Side-chain swaps in a nanobody directed at a bacterial cupin

The target is a bacterial cupin with the sequence: MNNLIEKYYKEENGYHPFFIREQWQVAQLNYLPSLCFTCIEQVERHALTDEIFVLTKGQAVLIGATIEQDQVSFECMQMEQGVTYNIPVNCWHTIAMSEDAQVIIVEKNNTHLGDVFYYTLSNEDKQQLKNTIMELVIK

The starting binder is this nanobody (VHH), numbered sequentially like the target: QLQLVESGGGLVQAGGSLRLSCTASGSMDDAGWFRQGPGKEREFVAVISSDGDIKYYVDSVKGRFTISRDNAKNTLYLQMNSLKSEDTAVYYCAAIPERFSGPGYWGKGTRVTVSS

Here is the predicted structure of the unmutated complex.
């Protein structure tokens, strides 16, 4: 008997693109130490895809950035569980997570292999971002 | 710190072939070739998994380019056939990090010019 319903779930830390099809993929992102609320050192963007984020467990802050002539400004939002968030194509972003956080990500297939651009934040920008994130998660 | 050095670029007529090589100072995990054409942003061209089993190409080069690797020599290759003028670019070798784990390692690039 063939399975008509496939189940996907990962318990391990890190990024798990467990469903890849032509034109789209689904991943589960679990906690990484580099993504702790005080640990964010870089942002990324994708040239070929939007990126959907859905928080399913724990706490997360979705971080958008505008970068012009090495000037960085942030837009940060504490995620609500079950709400669908989209980062439009070419927008700088990253995510900060509690240790128990789990996030579902949907985007174009194989984005993680080649369609990732990084920008390393200055110490000043890192401190500014850290303060902003902590204000959001400390009520 | 991992260092990557590309070679094999040059001037070639449309329809011709080139083979690019990238030698790394140590082992690479997943690795790939990227290119940046005149006035354009860098784009991925081809990526290959650490064991060589999974290869992925941008649509514009499928059937014309082949990525391969020799892990014993820490070397990555790109065989480019049926070259077109739009393939003109600086080609970069990269060691691809696990996502969200930091920037990768990049070579300085090798120039490929396809003349008509």
């Amino acid at each position: 008997m063939n399975n008509l319903i496939e189940k996907y779930y990962k318990e391990e830390n890190g990024y798990h693109p467990f469903f890849i099809r032509e034109q789209w993929q689904v991943a589960q992102l679990n906690y990484l130490p580099s993504l702790c609320f005080t640990c964010i050192e870089q942002v990324e963007r994708h040239a070929l895809t939007d990126e959907i984020f859905v928080l399913t467990k724990g706490q997360a802050v979705l971080i958008g950035a505008t970068i012009e002539q090495d000037q960085v400004s942030f837009e940060c939002m504490q995620m609500e569980q079950g709400v669908t968030y989209n980062i439009p194509v070419n927008c700088w972003h990253t995510i900060a997570m509690s240790e128990d956080a789990q996030v579902i990500i949907v985007e174009k297939n194989n984005t993680h292999l080649g369609d990732v651009f990084y920008y390393t934040l200055s110490n000043e920008d890192k401190q500014q971002l850290k303060n902003t994130i902590m204000e959001l998660v400390i009520k | 710190q991992l260092q990557l050095v590309e070679s094999g670029g040059g001037l070639v007529q449309a329809g011709g072939s080139l083979r690019l090589s990238c030698t790394a100072s140590g082992s690479m995990d997943d690795a790939g070739w990227f290119r940046q054409g005149p006035g354009k942003e860098r784009e991925f061209v081809a990526v290959i998994s650490s064991d060589g089993d999974i290869k992925y190409y941008v649509d514009s080069v499928k059937g014309r380019f082949t990525i391969s690797r020799d892990n014993a020599k820490n070397t990555l290759y790109l065989q480019m056939n049926s070259l077109k003028s739009e393939d003109t670019a600086v080609y970069y070798c990269a060691a691809i990090p696990e996502r969200f784990s930091g920037p990768g390692y990049w070579g300085k690039g090798t120039r490929v010019t396809v003349s008509s």

All structures and binding effects described here are computed, not measured.

The first variant carries I96V, shortening a binder isoleucine that only grazes target H112 and L113. The predicted effect on binding is detrimental, and the starting design remains the running best. The variant has no reliably placed binding pose. The faint contacts of I96 do not explain why losing one methyl group should matter.

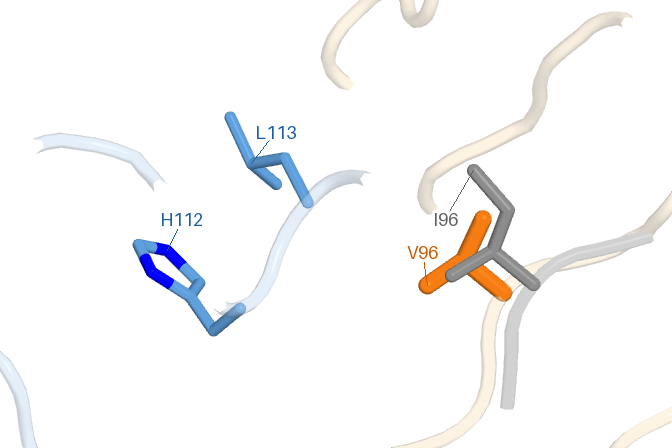
Binder swap I96V beside target H112 and L113, with the old side chain in gray, the new one in orange and target residues in blue. Dashes in these pictures mark polar contacts in a single prediction; only those that persist from model to model count as bonds in the text.

The swap D30I replaces a binder aspartate that makes marginal contact with target L113. This variant is predicted to bind far more strongly than the running best and takes its place. I30 rests against target Y15, P17 and L113, and the nanobody shifts on the target. Binder F34 and F44 leave target G114 and gain L113 and N110, respectively. The salt bridge from binder E41 to target R45 is lost, and one forms from binder D51 to target K10. A branched hydrocarbon probably suits this nonpolar patch better than a carboxylate, which is costly to remove from water, although the rearranged contacts may share in the gain.

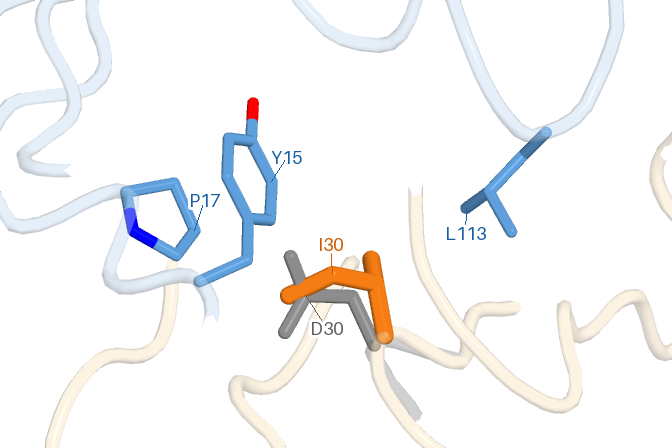
D30I with target Y15, P17 and L113, the old binder superimposed on the variant's pose.

On the D30I background, F100K puts lysine in place of a binder phenylalanine that sits among target L29, L35, E44, F53, I95 and I105 and makes a backbone hydrogen bond to Q42. Computed against the running best, the outcome is strongly negative for binding, and the swap is dropped. No dependable pose emerges. A flexible, charged chain is probably a poor substitute for a phenyl ring in this largely hydrophobic pocket, even with target E44 nearby.

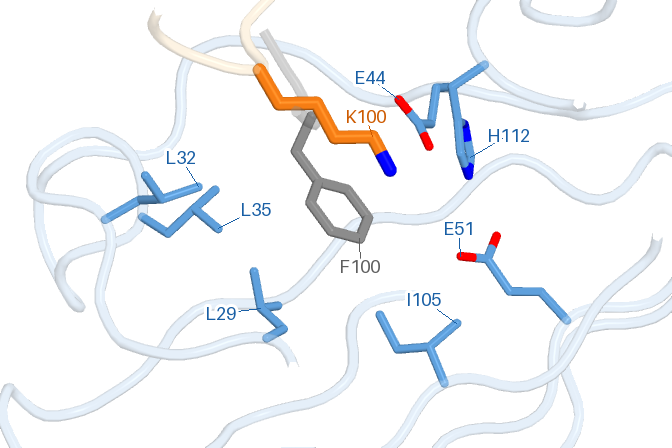
F100K superimposed on the earlier pose, with target L29, L32, L35, E44, E51, I105 and H112.

Binder Y56 lies against target I20, R21 and E22 and hydrogen-bonds to the E22 backbone. Should Y56W be made, recognition of the target is expected to stay about the same, so the running best keeps its tyrosine. W56 still contacts I20 and R21, and its hydrogen bond goes to the backbone of I20. The two residues appear to do similar work, each offering an aromatic face and a hydrogen-bond donor.

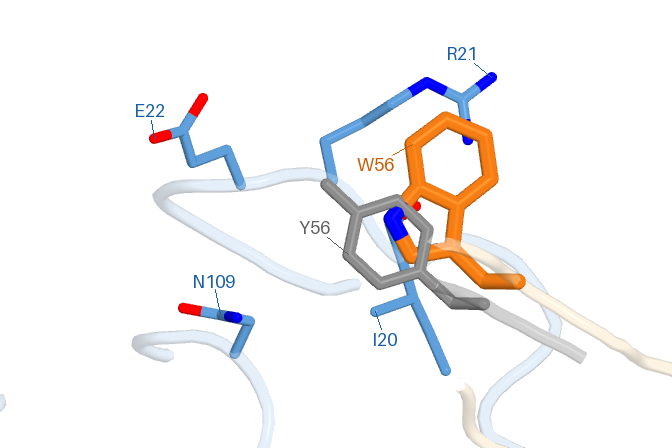
Y56W with target I20, R21, E22 and N109.

In D29L, leucine replaces a binder aspartate that just brushes target Y15. The modelled effect on binding is unfavorable, and D29 stays. L29 does settle against Y15, so the contacts do not account for the decline. Although the swap resembles the one at neighboring position 30, an added hydrophobic contact is no guarantee of a gain.

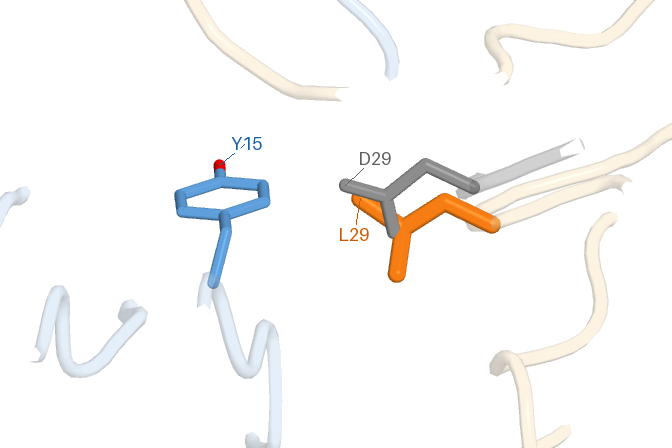
D29L with target Y15.

The R99F variant alters a binder arginine that leans on target Y15 and H112 and forms salt bridges with E44, E51 and E107. Its predicted binding is far weaker than that of the running best, and it is set aside. F99 preserves the contacts with Y15 and H112 but cannot pair with the glutamates, and binder F100 loses touch with target I105. The likely cost is an acidic cluster left without its positive partner.

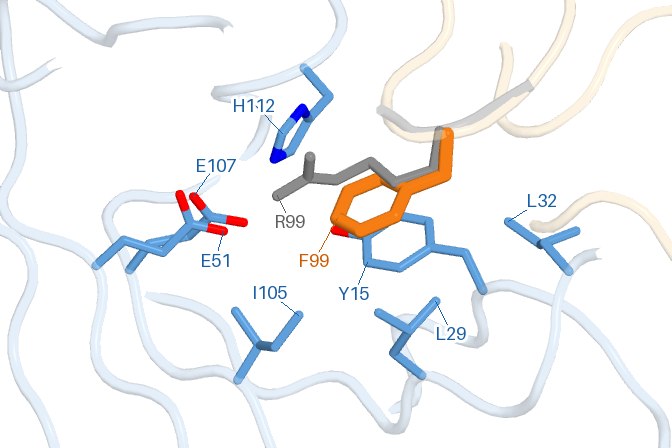
R99F with target Y15, L29, L32, E51, I105, E107 and H112.

The swap D51Y exchanges the binder aspartate that pairs with target K10 for tyrosine. The computed comparison is positive for binding, and D30I+D51Y becomes the running best. Y51 lies against target E12 and H16 and hydrogen-bonds to the backbone of N13, while binder I54 gains contacts with target K10, H16 and P17. This broader fit along the target loop plausibly outweighs the lost salt bridge. Removing a negative charge near target E12 may also help.

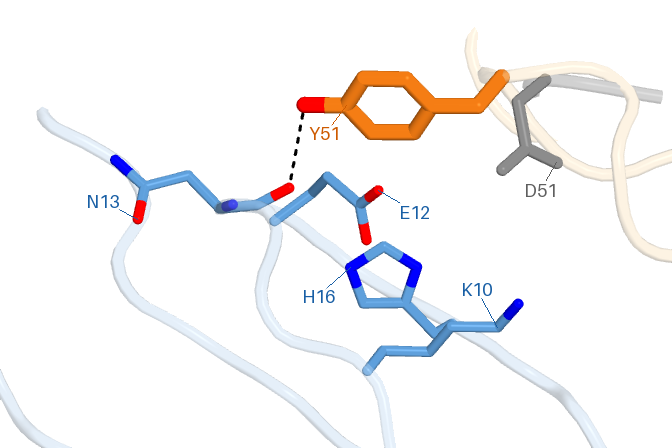
D51Y with target K10, E12, N13 and H16.

Binder V47 makes only glancing contact with target I20, N110 and L113. Should V47W be made, recognition is predicted to deteriorate sharply, so valine is retained. W47 presses against target I20, H112 and L113, and binder S101 gains a hydrogen bond to target S34. However, binder I54 parts from target H16, and binder W106 loses its hydrogen bond to the backbone of target L113. The bulky indole may make its contacts at the expense of the surrounding fit.

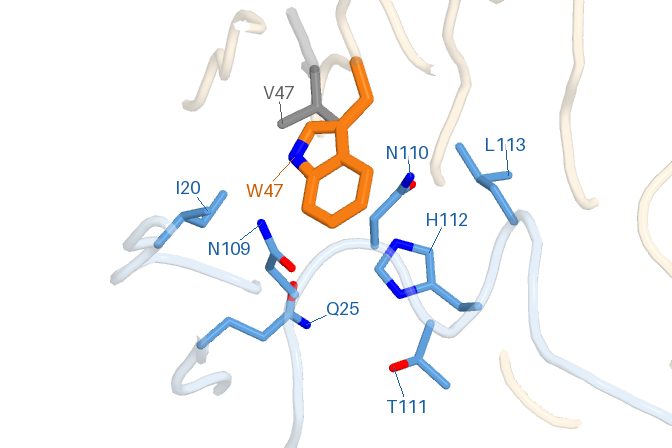
V47W with target I20, Q25, N109, N110, T111, H112 and L113.

With F100W, a larger ring system replaces the binder phenylalanine enclosed by target L29, L35, E44, F53, I95 and I105. The predicted effect on binding is severely detrimental, and the running best is unchanged. The variant cannot be placed on the target with any certainty. Aromatic character alone seems insufficient, perhaps because the pocket has room for a phenyl ring but not an indole.

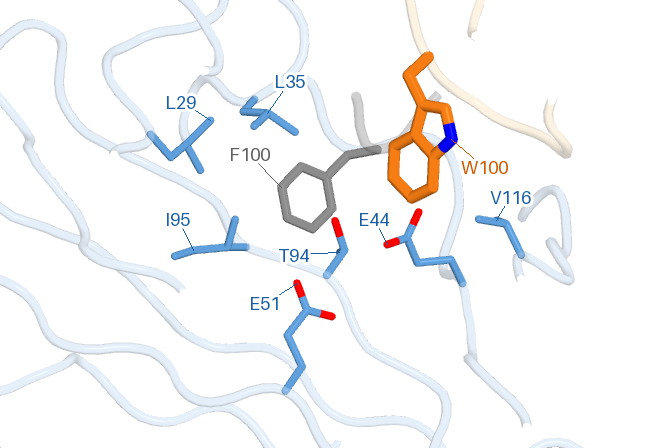
F100W superimposed on the earlier pose, with target L29, L35, E44, E51, T94, I95 and V116.

The Y56R variant changes the binder tyrosine that, in the running best, contacts target I20 and R21 and hydrogen-bonds to the E22 backbone. Its modelled binding is weaker than that of the running best, and it is not carried forward. R56 keeps the contact with I20 but loses both R21 and the backbone hydrogen bond, while binder S101 gains a hydrogen bond to target S34. Given that tryptophan is tolerated, the site appears to prefer an aromatic ring, and a positive charge may sit poorly beside target R21.

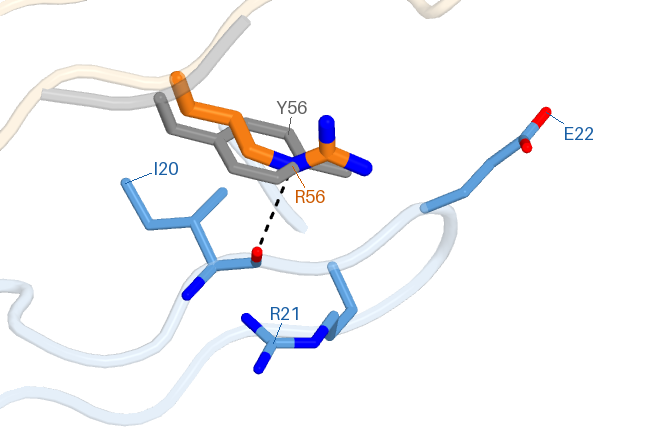
Y56R with target I20, R21 and E22.

In R99W, tryptophan replaces the binder arginine that bridges target E44, E51 and E107 and touches Y15 and H112. Computed against the running best, the result is heavily negative for binding, and R99 stays. W99 contacts target Y15, P17 and H112 and hydrogen-bonds to the Y15 backbone. Binder V47 gains target I20 and N110, and binder Y56 gains target E22, but binder I30 loses target Y15 and P17, and binder Y51 loses target E12. As with phenylalanine, the missing salt bridges are the likely cause, here perhaps compounded by the indole displacing I30.

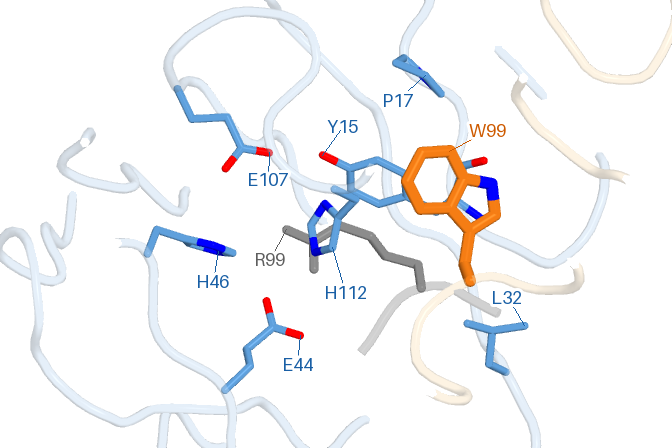
R99W with target Y15, P17, L32, E44, H46, E107 and H112.

The swap R99S puts a small polar residue at the same binder position, where arginine reaches the target glutamates, Y15 and H112. With this swap, recognition is expected to deteriorate greatly, so the running best stands. No trustworthy pose is obtained. Serine is uncharged and probably too short to supply the arginine's contacts. Large and small neutral replacements all fare badly, which points to a need for the charge.

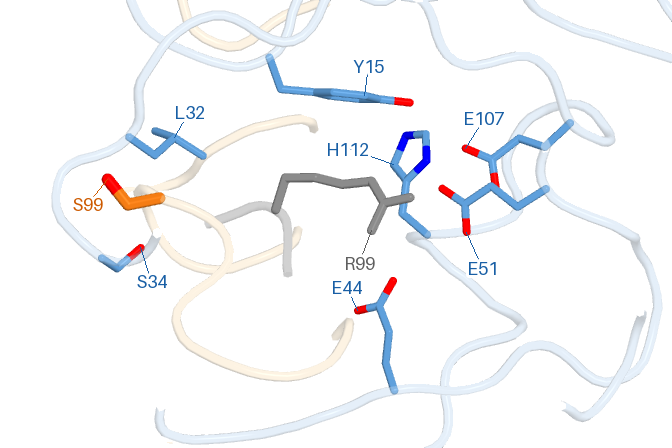
R99S superimposed on the earlier pose, with target Y15, L32, S34, E44, E51, E107 and H112.

The A94W variant enlarges a binder alanine that scarcely reaches target L113. The computed effect on binding is highly unfavorable, and alanine is kept. The position of the variant on the target is uncertain, so no new contacts can be assigned. Tryptophan may crowd either the target surface around L113 or the nanobody's own neighboring residues.

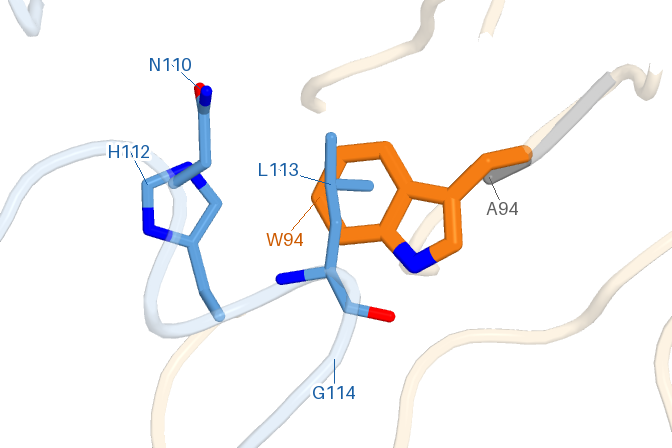
A94W superimposed on the earlier pose, with target N110, H112, L113 and G114.

In E98P, proline replaces a binder glutamate that rests on target L32 and hydrogen-bonds to S34. This variant is predicted to bind much more weakly than the running best and is discarded. It yields no well-defined pose. Proline removes the polar side chain and restricts the backbone, which could distort the binder loop that presents R99 and F100.

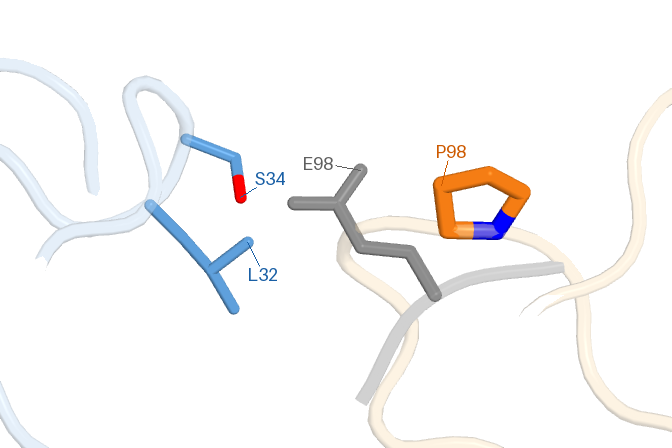
E98P superimposed on the earlier pose, with target L32 and S34.

The swap F100G removes the binder ring that sits among target L29, L35, E44, F53, I95 and I105. The computed outcome is strongly negative for binding, and the running best keeps F100. The modelled complex is too uncertain to show new contacts. Glycine could in principle preserve the backbone hydrogen bond to target Q42, but it would leave the pocket empty and loosen the loop. Together with lysine and tryptophan, it suggests that the pocket selects for both size and nonpolar character.

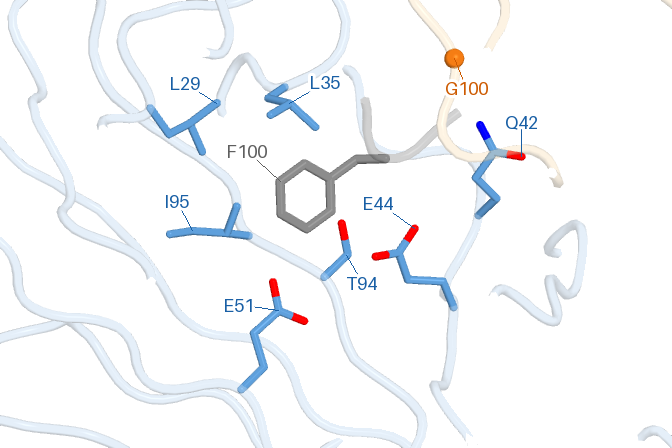
F100G superimposed on the earlier pose, with target L29, L35, Q42, E44, E51, T94 and I95.

The best design overall is D30I+D51Y, which has a confidently modelled interface and is predicted to bind far better than the starting nanobody. Its sequence is: QLQLVESGGGLVQAGGSLRLSCTASGSMDIAGWFRQGPGKEREFVAVISSYGDIKYYVDSVKGRFTISRDNAKNTLYLQMNSLKSEDTAVYYCAAIPERFSGPGYWGKGTRVTVSS

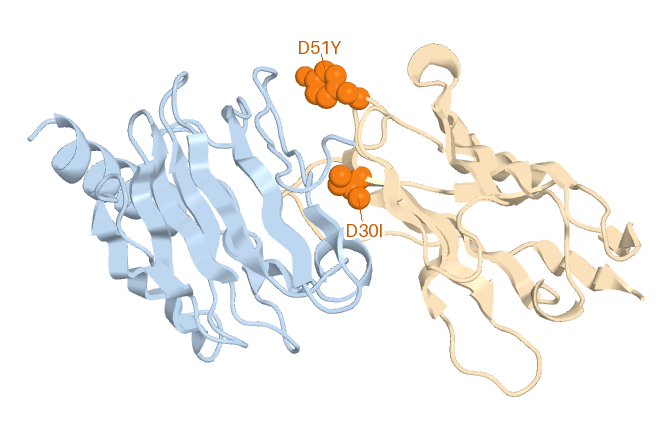
The whole final complex, with the target in pale blue, the binder in pale orange and the side chains changed by D30I+D51Y as orange spheres.

The predictions favor a binder anchored by R99 and F100. Position 99 calls for a long, positively charged side chain to meet target E44, E51 and E107, and position 100 for a phenyl-sized hydrophobe in the pocket lined by target L29, L35, F53, I95 and I105. In the same binder loop, I96 against target H112 and E98 against target L32 and S34 are preferred to the replacements tried. Around this core, the models favor isoleucine at binder position 30 for target Y15, P17 and L113, tyrosine at 51 for target E12, N13 and H16, and an aromatic hydrogen-bond donor, tyrosine or tryptophan, at 56 for the target stretch from I20 to E22.

In the binder, the predictions argue against neutralizing position 99, against charging, enlarging or removing the side chain at 100, and against proline at 98 or tryptophan at 47 or 94. Valine at 96, leucine at 29 and arginine at 56 carry smaller but clear predicted penalties.